The target was a histidine phosphatase family protein from Acidihalobacter.

Target sequence: MEVDLLRHGEPVGGLRYRGDGVDDPLSETGWRQMWAAVEGAPGWVRIVSSPMRRAHAFAAALAERLGIACTTDPRLREVGMGAWEGLTREQVQAADAQAFAAYYANPVVGRPPGAESLESLCLRVNAALDDLRGDGPLLVVAHAGVMRAAIARAVEGSAAAMMRIPVPYAGMTRLRRDARGWALVGHSIG

Starting minibinder sequence: MTKEEYRAKKQAVQPEMWNLILEFAAQGGSIFEDFKKFVRENSPDGEEMLKYFDQEDFKSYMSID

Backbone model:
Amino acid sequence: MEVDLLRHGEPVGGLRYRGDGVDDPLSETGWRQMWAAVEGAPGWVRIVSSPMRRAHAFAAALAERLGIACTTDPRLREVGMGAWEGLTREQVQAADAQAFAAYYANPVVGRPPGAESLESLCLRVNAALDDLRGDGPLLVVAHAGVMRAAIARAVEGSAAAMMRIPVPYAGMTRLRRDARGWALVGHSIG
Amino acid sequence: MTKEEYRAKKQAVQPEMWNLILEFAAQGGSIFEDFKKFVRENSPDGEEMLKYFDQEDFKSYMSID
């Protein structure tokens, strides 16, 4: 079974830590990014999305255009960012420069106050992907954290290594599930 | 330059730019203008790579949403 993962496009309101607590919609730029990303797409048989507006709005619109089913799974929401949710990078850095730097040096131990652990993210994302049924290809519309978790499992990478996986807006990854488990087929950068 | 050539060059700089973003952010960097300065100071190919990496690329990679 082939599964394509698509990160949502740019949301309204600029660069912020949104996590699972800030539900901003896609910007006009975000919509263009996502429509461009699905041009020439394979014959997806259904779509599963994060329930968050920045993911689900596009997933629903695409499903309607393709005449296929779209469902949501709350386990596909973005990683909780706790106290940083709604703040810009500049605001977080100004409030606590050491915490800002510690997160980017090692997000496992430097996570924001009240944030979801990377272990929790991985467990729920992997459970959601393992519950997928059918012959595919399937499309999953979600977030950078979700895609990083799914890729890290497929390549047997650590939670700390997840930050080394670049996932741009409207970036797409193909995974395959078979009797041996999950494999990374490709990670598109544009 | 053709559209395909430009896209290929943008793709080619992404891995190095991502590593520089991680280093920049780990040192407390957050602003694109400061990132461009960081790139010039920390990569011999920095000026060339910056031709293919703009503020929208930076926003895309520095975002966690």

Every structure and every effect on binding described here came from computation, not from experiment.

With I31->K in the binder, predicted binding appeared greatly enhanced. In this loop position, isoleucine had only rested against the target's E90, whereas lysine formed a salt bridge with it. Pairing the acid with a positive charge probably drove the gain, along with new hydrogen bonds from nearby binder residues to target R89 and E90. This mutant became the current lead.

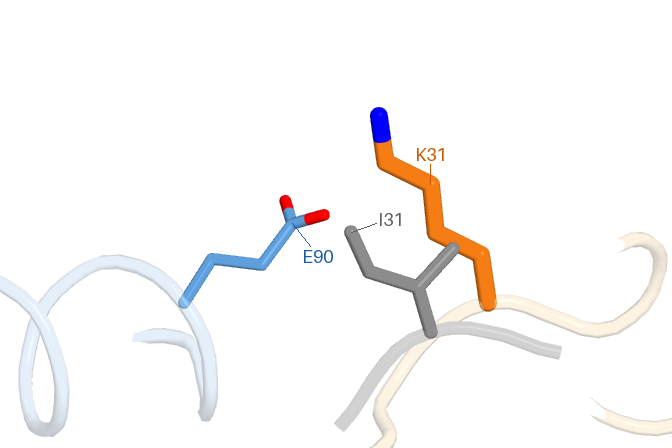
I31->K beside target E90, with the old side chain in gray, the new one in orange and target residues in blue. Each close-up shows one of several predicted models, with close polar atoms joined by dashes; the text goes by what most predictions agree on, which may be fewer bonds.

The next mutant tried L22->F with Y61->L, and modelled binding held about steady. In helix 1, L22 had only grazed target M163 and R164, and phenylalanine found no lasting contact. In helix 4, leucine gave up most of Y61's packing against target P166 and P168. The contacts did not explain why this cost so little, and neither mutation was kept.

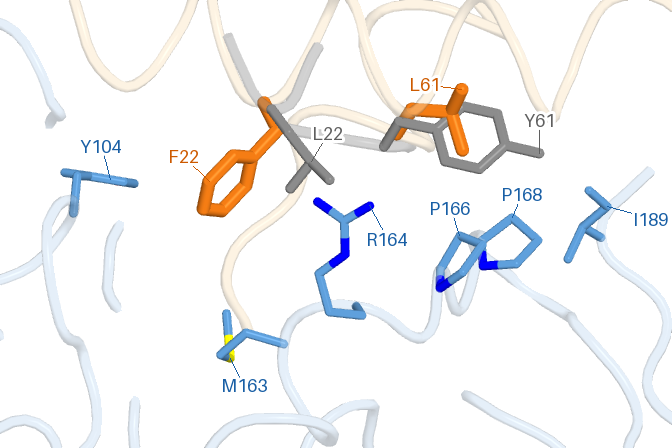
L22->F and Y61->L, with target M163, R164, P166 and P168.

For S60->I with M62->D, the computed verdict was strongly detrimental. Both positions lay in helix 4. Isoleucine still touched target P168 and Y169 but lost serine's hydrogen bonds to target R7 and the Y169 backbone. Aspartate gained a salt bridge with target R89 but left L15. The new charge pair apparently could not offset the losses, though either mutation may have been responsible.

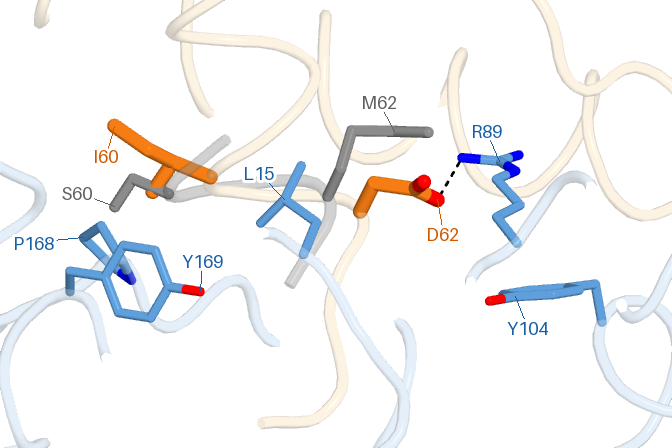
S60->I and M62->D, with target L15, R89, P168 and Y169.

The mutant carrying W18->Y and M62->V had a tighter predicted grip than the current lead. In helix 1, tyrosine preserved tryptophan's packing against target R164, I165 and P166. It also traded a hydrogen bond to the R164 backbone for bonds to target R148 and the M163 backbone, a role suited to a hydroxyl that can both donate and accept. Valine touched target L15 and R89, as methionine had. Both mutations were carried forward.

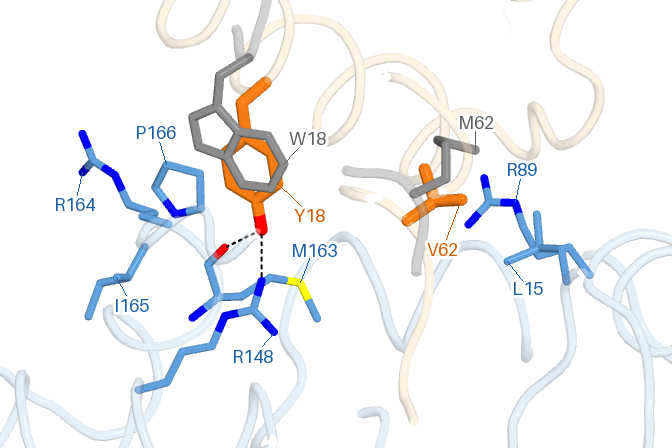
W18->Y and M62->V, with target L15, R89, R148 and M163 through P166.

In the model, Y18->F with V62->M left the binder worse at binding. Phenylalanine retained the ring's packing but had no hydroxyl to offer target R148 or the M163 backbone. Methionine met the same target residues as valine. That made the hydroxyl the likelier cause, although this pair alone could not establish it.

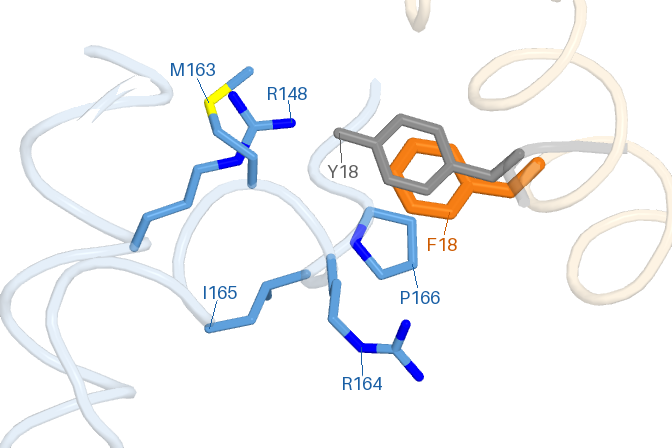
Y18->F, with target R148 and M163 through P166.

Y18->L with K31->S left the predicted hold far looser than that of the current lead. Leucine lost tyrosine's hydrogen bonds and reached only target P166. Serine still touched target E90, as lysine did in the current lead, but brought no complementary charge. Both mutations could have contributed.

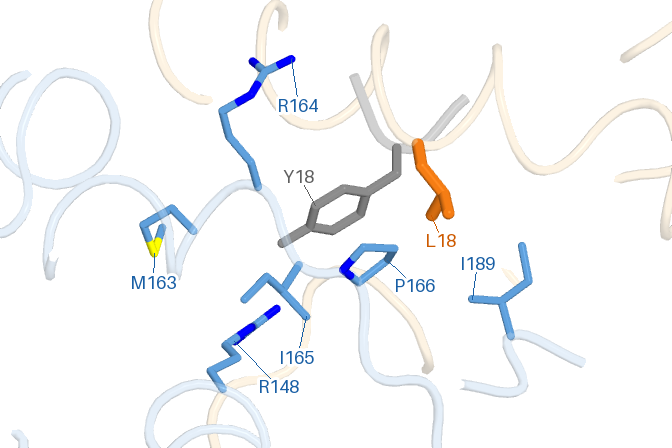
Y18->L, with target R148, M163 through P166, and I189.

In the presence of A26->I, computed binding appeared essentially unaffected. Alanine and isoleucine at this helix 1 position both lay against target Y104 and A105. The extra bulk seemed to fit without reaching any new partner, and the current lead kept alanine.

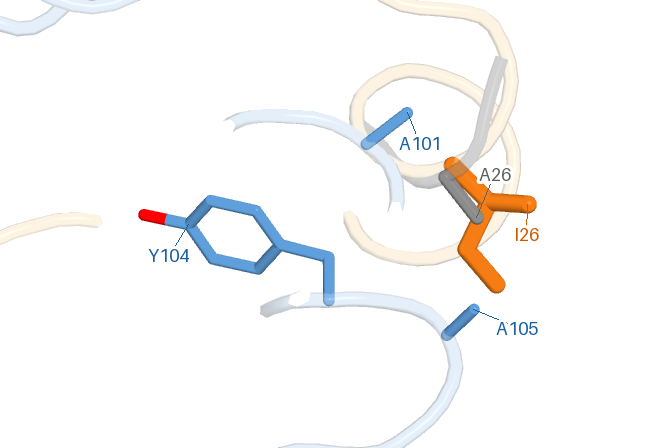
A26->I, with target A101, Y104 and A105.

When Q14->S and G28->W were tried together, modelled binding dropped sharply. In helix 1, glutamine had packed against target G190, while the shorter serine merely brushed I189. In the loop, tryptophan reached target A97 and Q98 and made a backbone hydrogen bond to Q93, where glycine had made only glancing contact. Replacing a flexible glycine may have strained the loop despite the added contacts, but the two mutations were not separated.

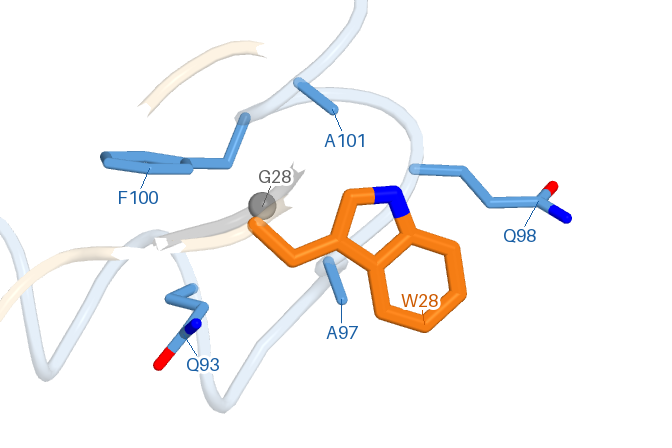
G28->W, with target Q93, A97, Q98, F100 and A101.

The prediction for Y18->A with K59->N was strongly detrimental. Alanine kept only the contact with target P166, giving up the rest of tyrosine's packing and its hydrogen bonds. In helix 4, asparagine stayed against target L15 but lost lysine's salt bridge with E10. The result fitted a need for a large side chain at binder position 18, without isolating it.

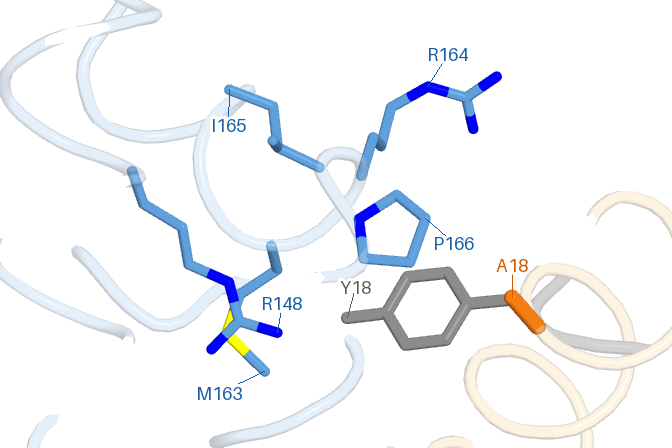
Y18->A, with target R148 and M163 through P166.

With F58->Y and I64->L, the expected grip was about as tight as before. Either ring at position 58 in helix 4 only skimmed target R89. In the binder's tail, leucine lost isoleucine's contact with target M81 but preserved the packing against Y17 and Y103 and the backbone hydrogen bond with target R18. These conservative mutations seemed tolerated, but were not kept.

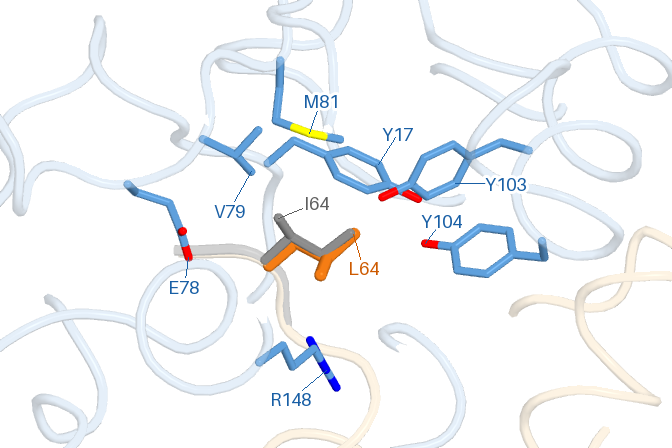
I64->L, with target Y17, M81 and Y103.

In the model, L22->E with K59->Y made the binder far worse at binding. The mutant could not be placed reliably on the target, so its contacts were unknown. Leucine had packed against target M163 and R164, and lysine against L15 while pairing with E10. A charge at a packing position, or a bulky ring in place of lysine, could each have been disruptive.

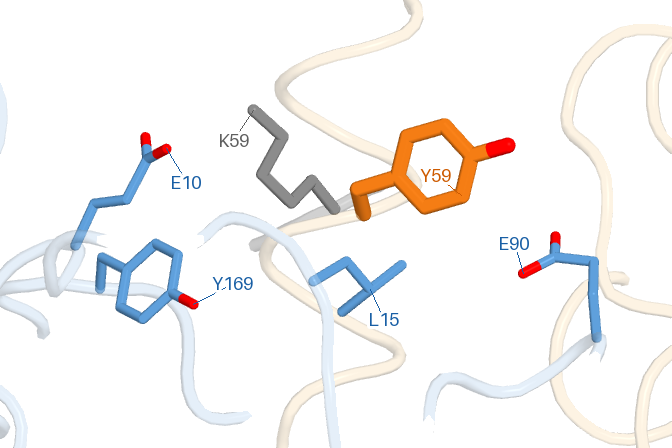
K59->Y, with the mutant laid onto the earlier design's pose beside target E10, L15, E90 and Y169.

K59->A alone left the predicted hold about as it was. Alanine still touched target L15, while the salt bridge with E10 disappeared. That bridge therefore seemed to contribute little, and its loss was unlikely to explain the large drops in the earlier pairs that mutated K59. The current lead kept lysine.

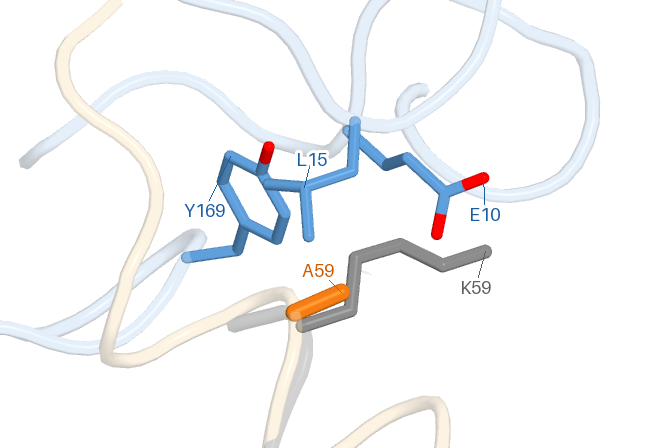
K59->A, with target E10, L15 and Y169.

With Y18->M and A26->F present, computed binding appeared greatly diminished. Methionine reached target R164 and P166 but lost I165 and tyrosine's hydrogen bonds. Phenylalanine touched target A101 and A105, where alanine had touched Y104 and A105. A flexible hydrophobic chain seemed a poor substitute for tyrosine, though the added ring may also have hurt.

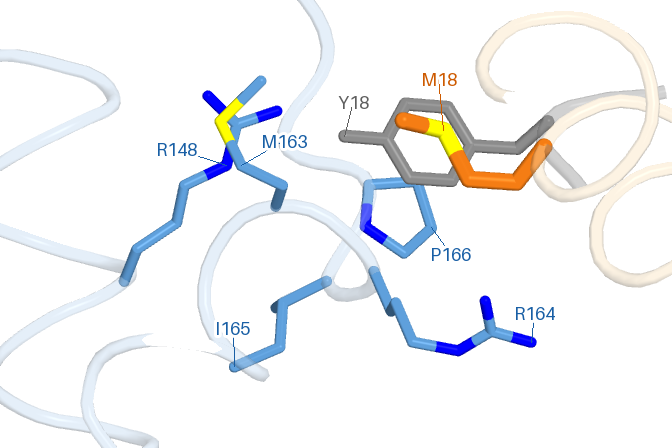
Y18->M, with target R148 and M163 through P166.

Another mutant tried A26->E, and binding held about steady in the model. Glutamate lay against target Y104 and A105, just as alanine and isoleucine had. The position thus seemed to accept small, branched or charged side chains with little preference, and the mutation was not retained.

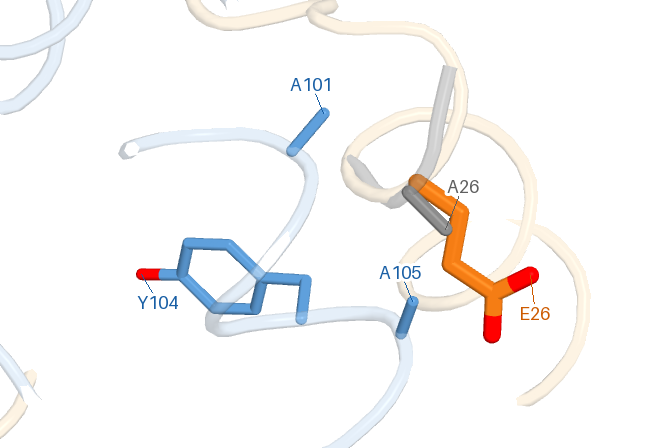
A26->E, with target A101, Y104 and A105.

For G29->L with E56->Q, the computed verdict was detrimental. In helix 4, glutamine replaced a like-charge encounter with target E10 by a hydrogen bond, which would ordinarily help. In the loop, however, both binder position 29 and its neighbour S30 lost backbone hydrogen bonds to target R89, and leucine made only faint contacts. Disturbing the loop plausibly outweighed any relief of repulsion.

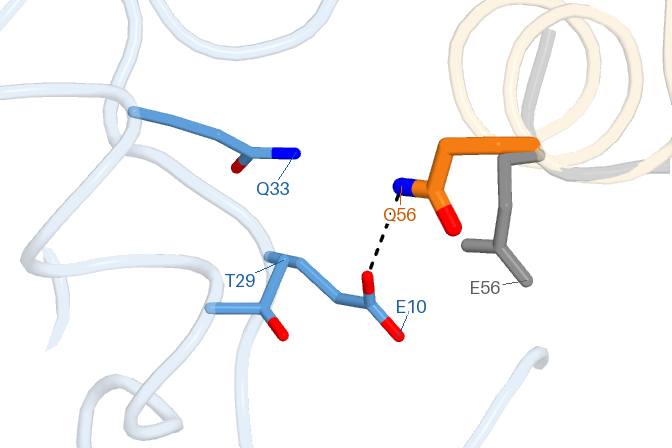
E56->Q, with target E10, T29 and Q33.

The mutant combining A25->G and F58->I had a far looser predicted grip. Alanine had rested on target Y104, while phenylalanine had hardly reached target R89. No dependable bound arrangement emerged, so there were no new contacts to interpret. Glycine may have destabilized helix 1, or the binder may have needed F58 for its own fold.

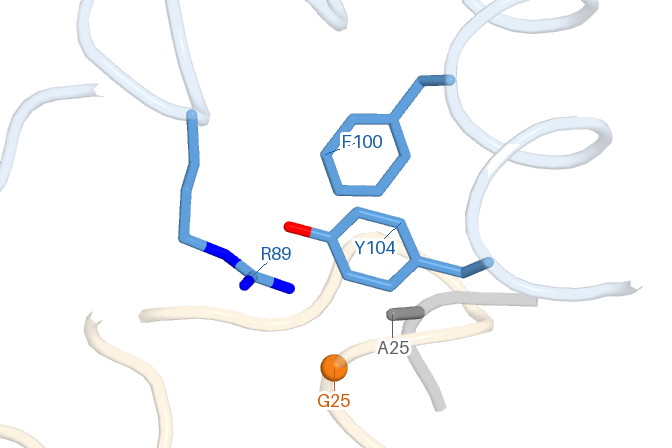
A25->G, with target R89, F100 and Y104.

In the model, Y18->F on its own left the binder worse at binding. The ring still packed against target R164, I165 and P166, but the hydrogen bonds to R148 and the M163 backbone were gone. Because only the hydroxyl had been removed, this mutant gave the clearest evidence that those bonds mattered.

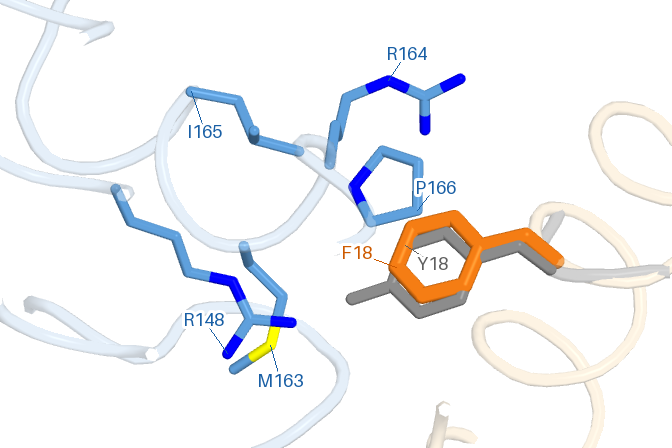
Y18->F, with target R148 and M163 through P166.

R7->K with Q14->I, both in the binder's helix 1, left the predicted hold tighter than that of the current lead. Neither arginine nor lysine at position 7 made a lasting target contact. At position 14, glutamine's contact with target G190 gave way to isoleucine packing against I189. This hydrophobic pairing was the likelier source of the gain, although it was not tested alone. Both mutations were kept.

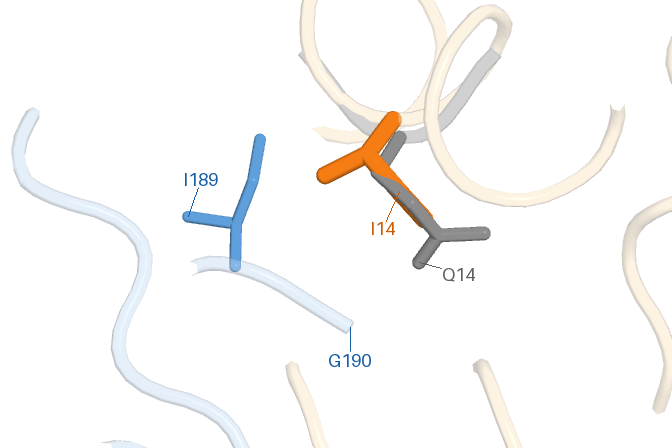
Q14->I, with target I189 and G190.

That mutant was the best design overall, with far better predicted binding than the start and a confidently modelled interface. It carried R7->K, Q14->I, W18->Y, I31->K and M62->V.

Final minibinder sequence: MTKEEYKAKKQAVIPEMYNLILEFAAQGGSKFEDFKKFVRENSPDGEEMLKYFDQEDFKSYVSID

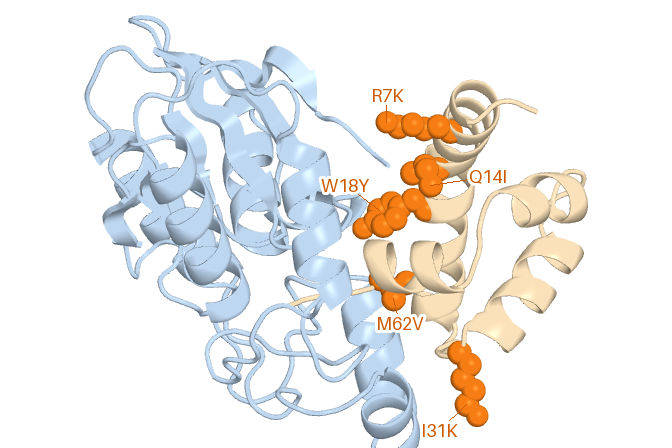
The whole final complex, with the target in pale blue, the binder in pale orange and the side chains that differ from the start as orange spheres.

Against this target, the predictions favored tyrosine at binder position 18, with its ring against target R164 through P166 and its hydroxyl bonded to R148 and the M163 backbone. Every mutant that replaced it fared worse. Elsewhere in helix 1, the favored design placed a hydrophobic residue at position 14 against target I189, leucine at 22 against M163, and alanine at 25 against Y104. Binder position 26 was more permissive. In the following loop, the predictions favored a positive side chain at position 31 near target E90, although the salt bridge first seen there appeared only as packing in later leads.

At the binder's other end, the favored design retained the hydrogen bonds of S60 and S63 with target R7 and Y169, and aliphatic side chains at positions 62 and 64. Binder D65 formed salt bridges with target R7 and R18, but like S63 it was never mutated, so its importance was inferred from contacts alone. The salt bridge from binder K59 appeared dispensable.

The predictions argued most directly against removing the binder's Y18 hydroxyl. On the evidence of paired mutations only, they also discouraged bulky replacements for the binder's G28, G29 or S60, acids at positions 22 or 62, and glycine at 25.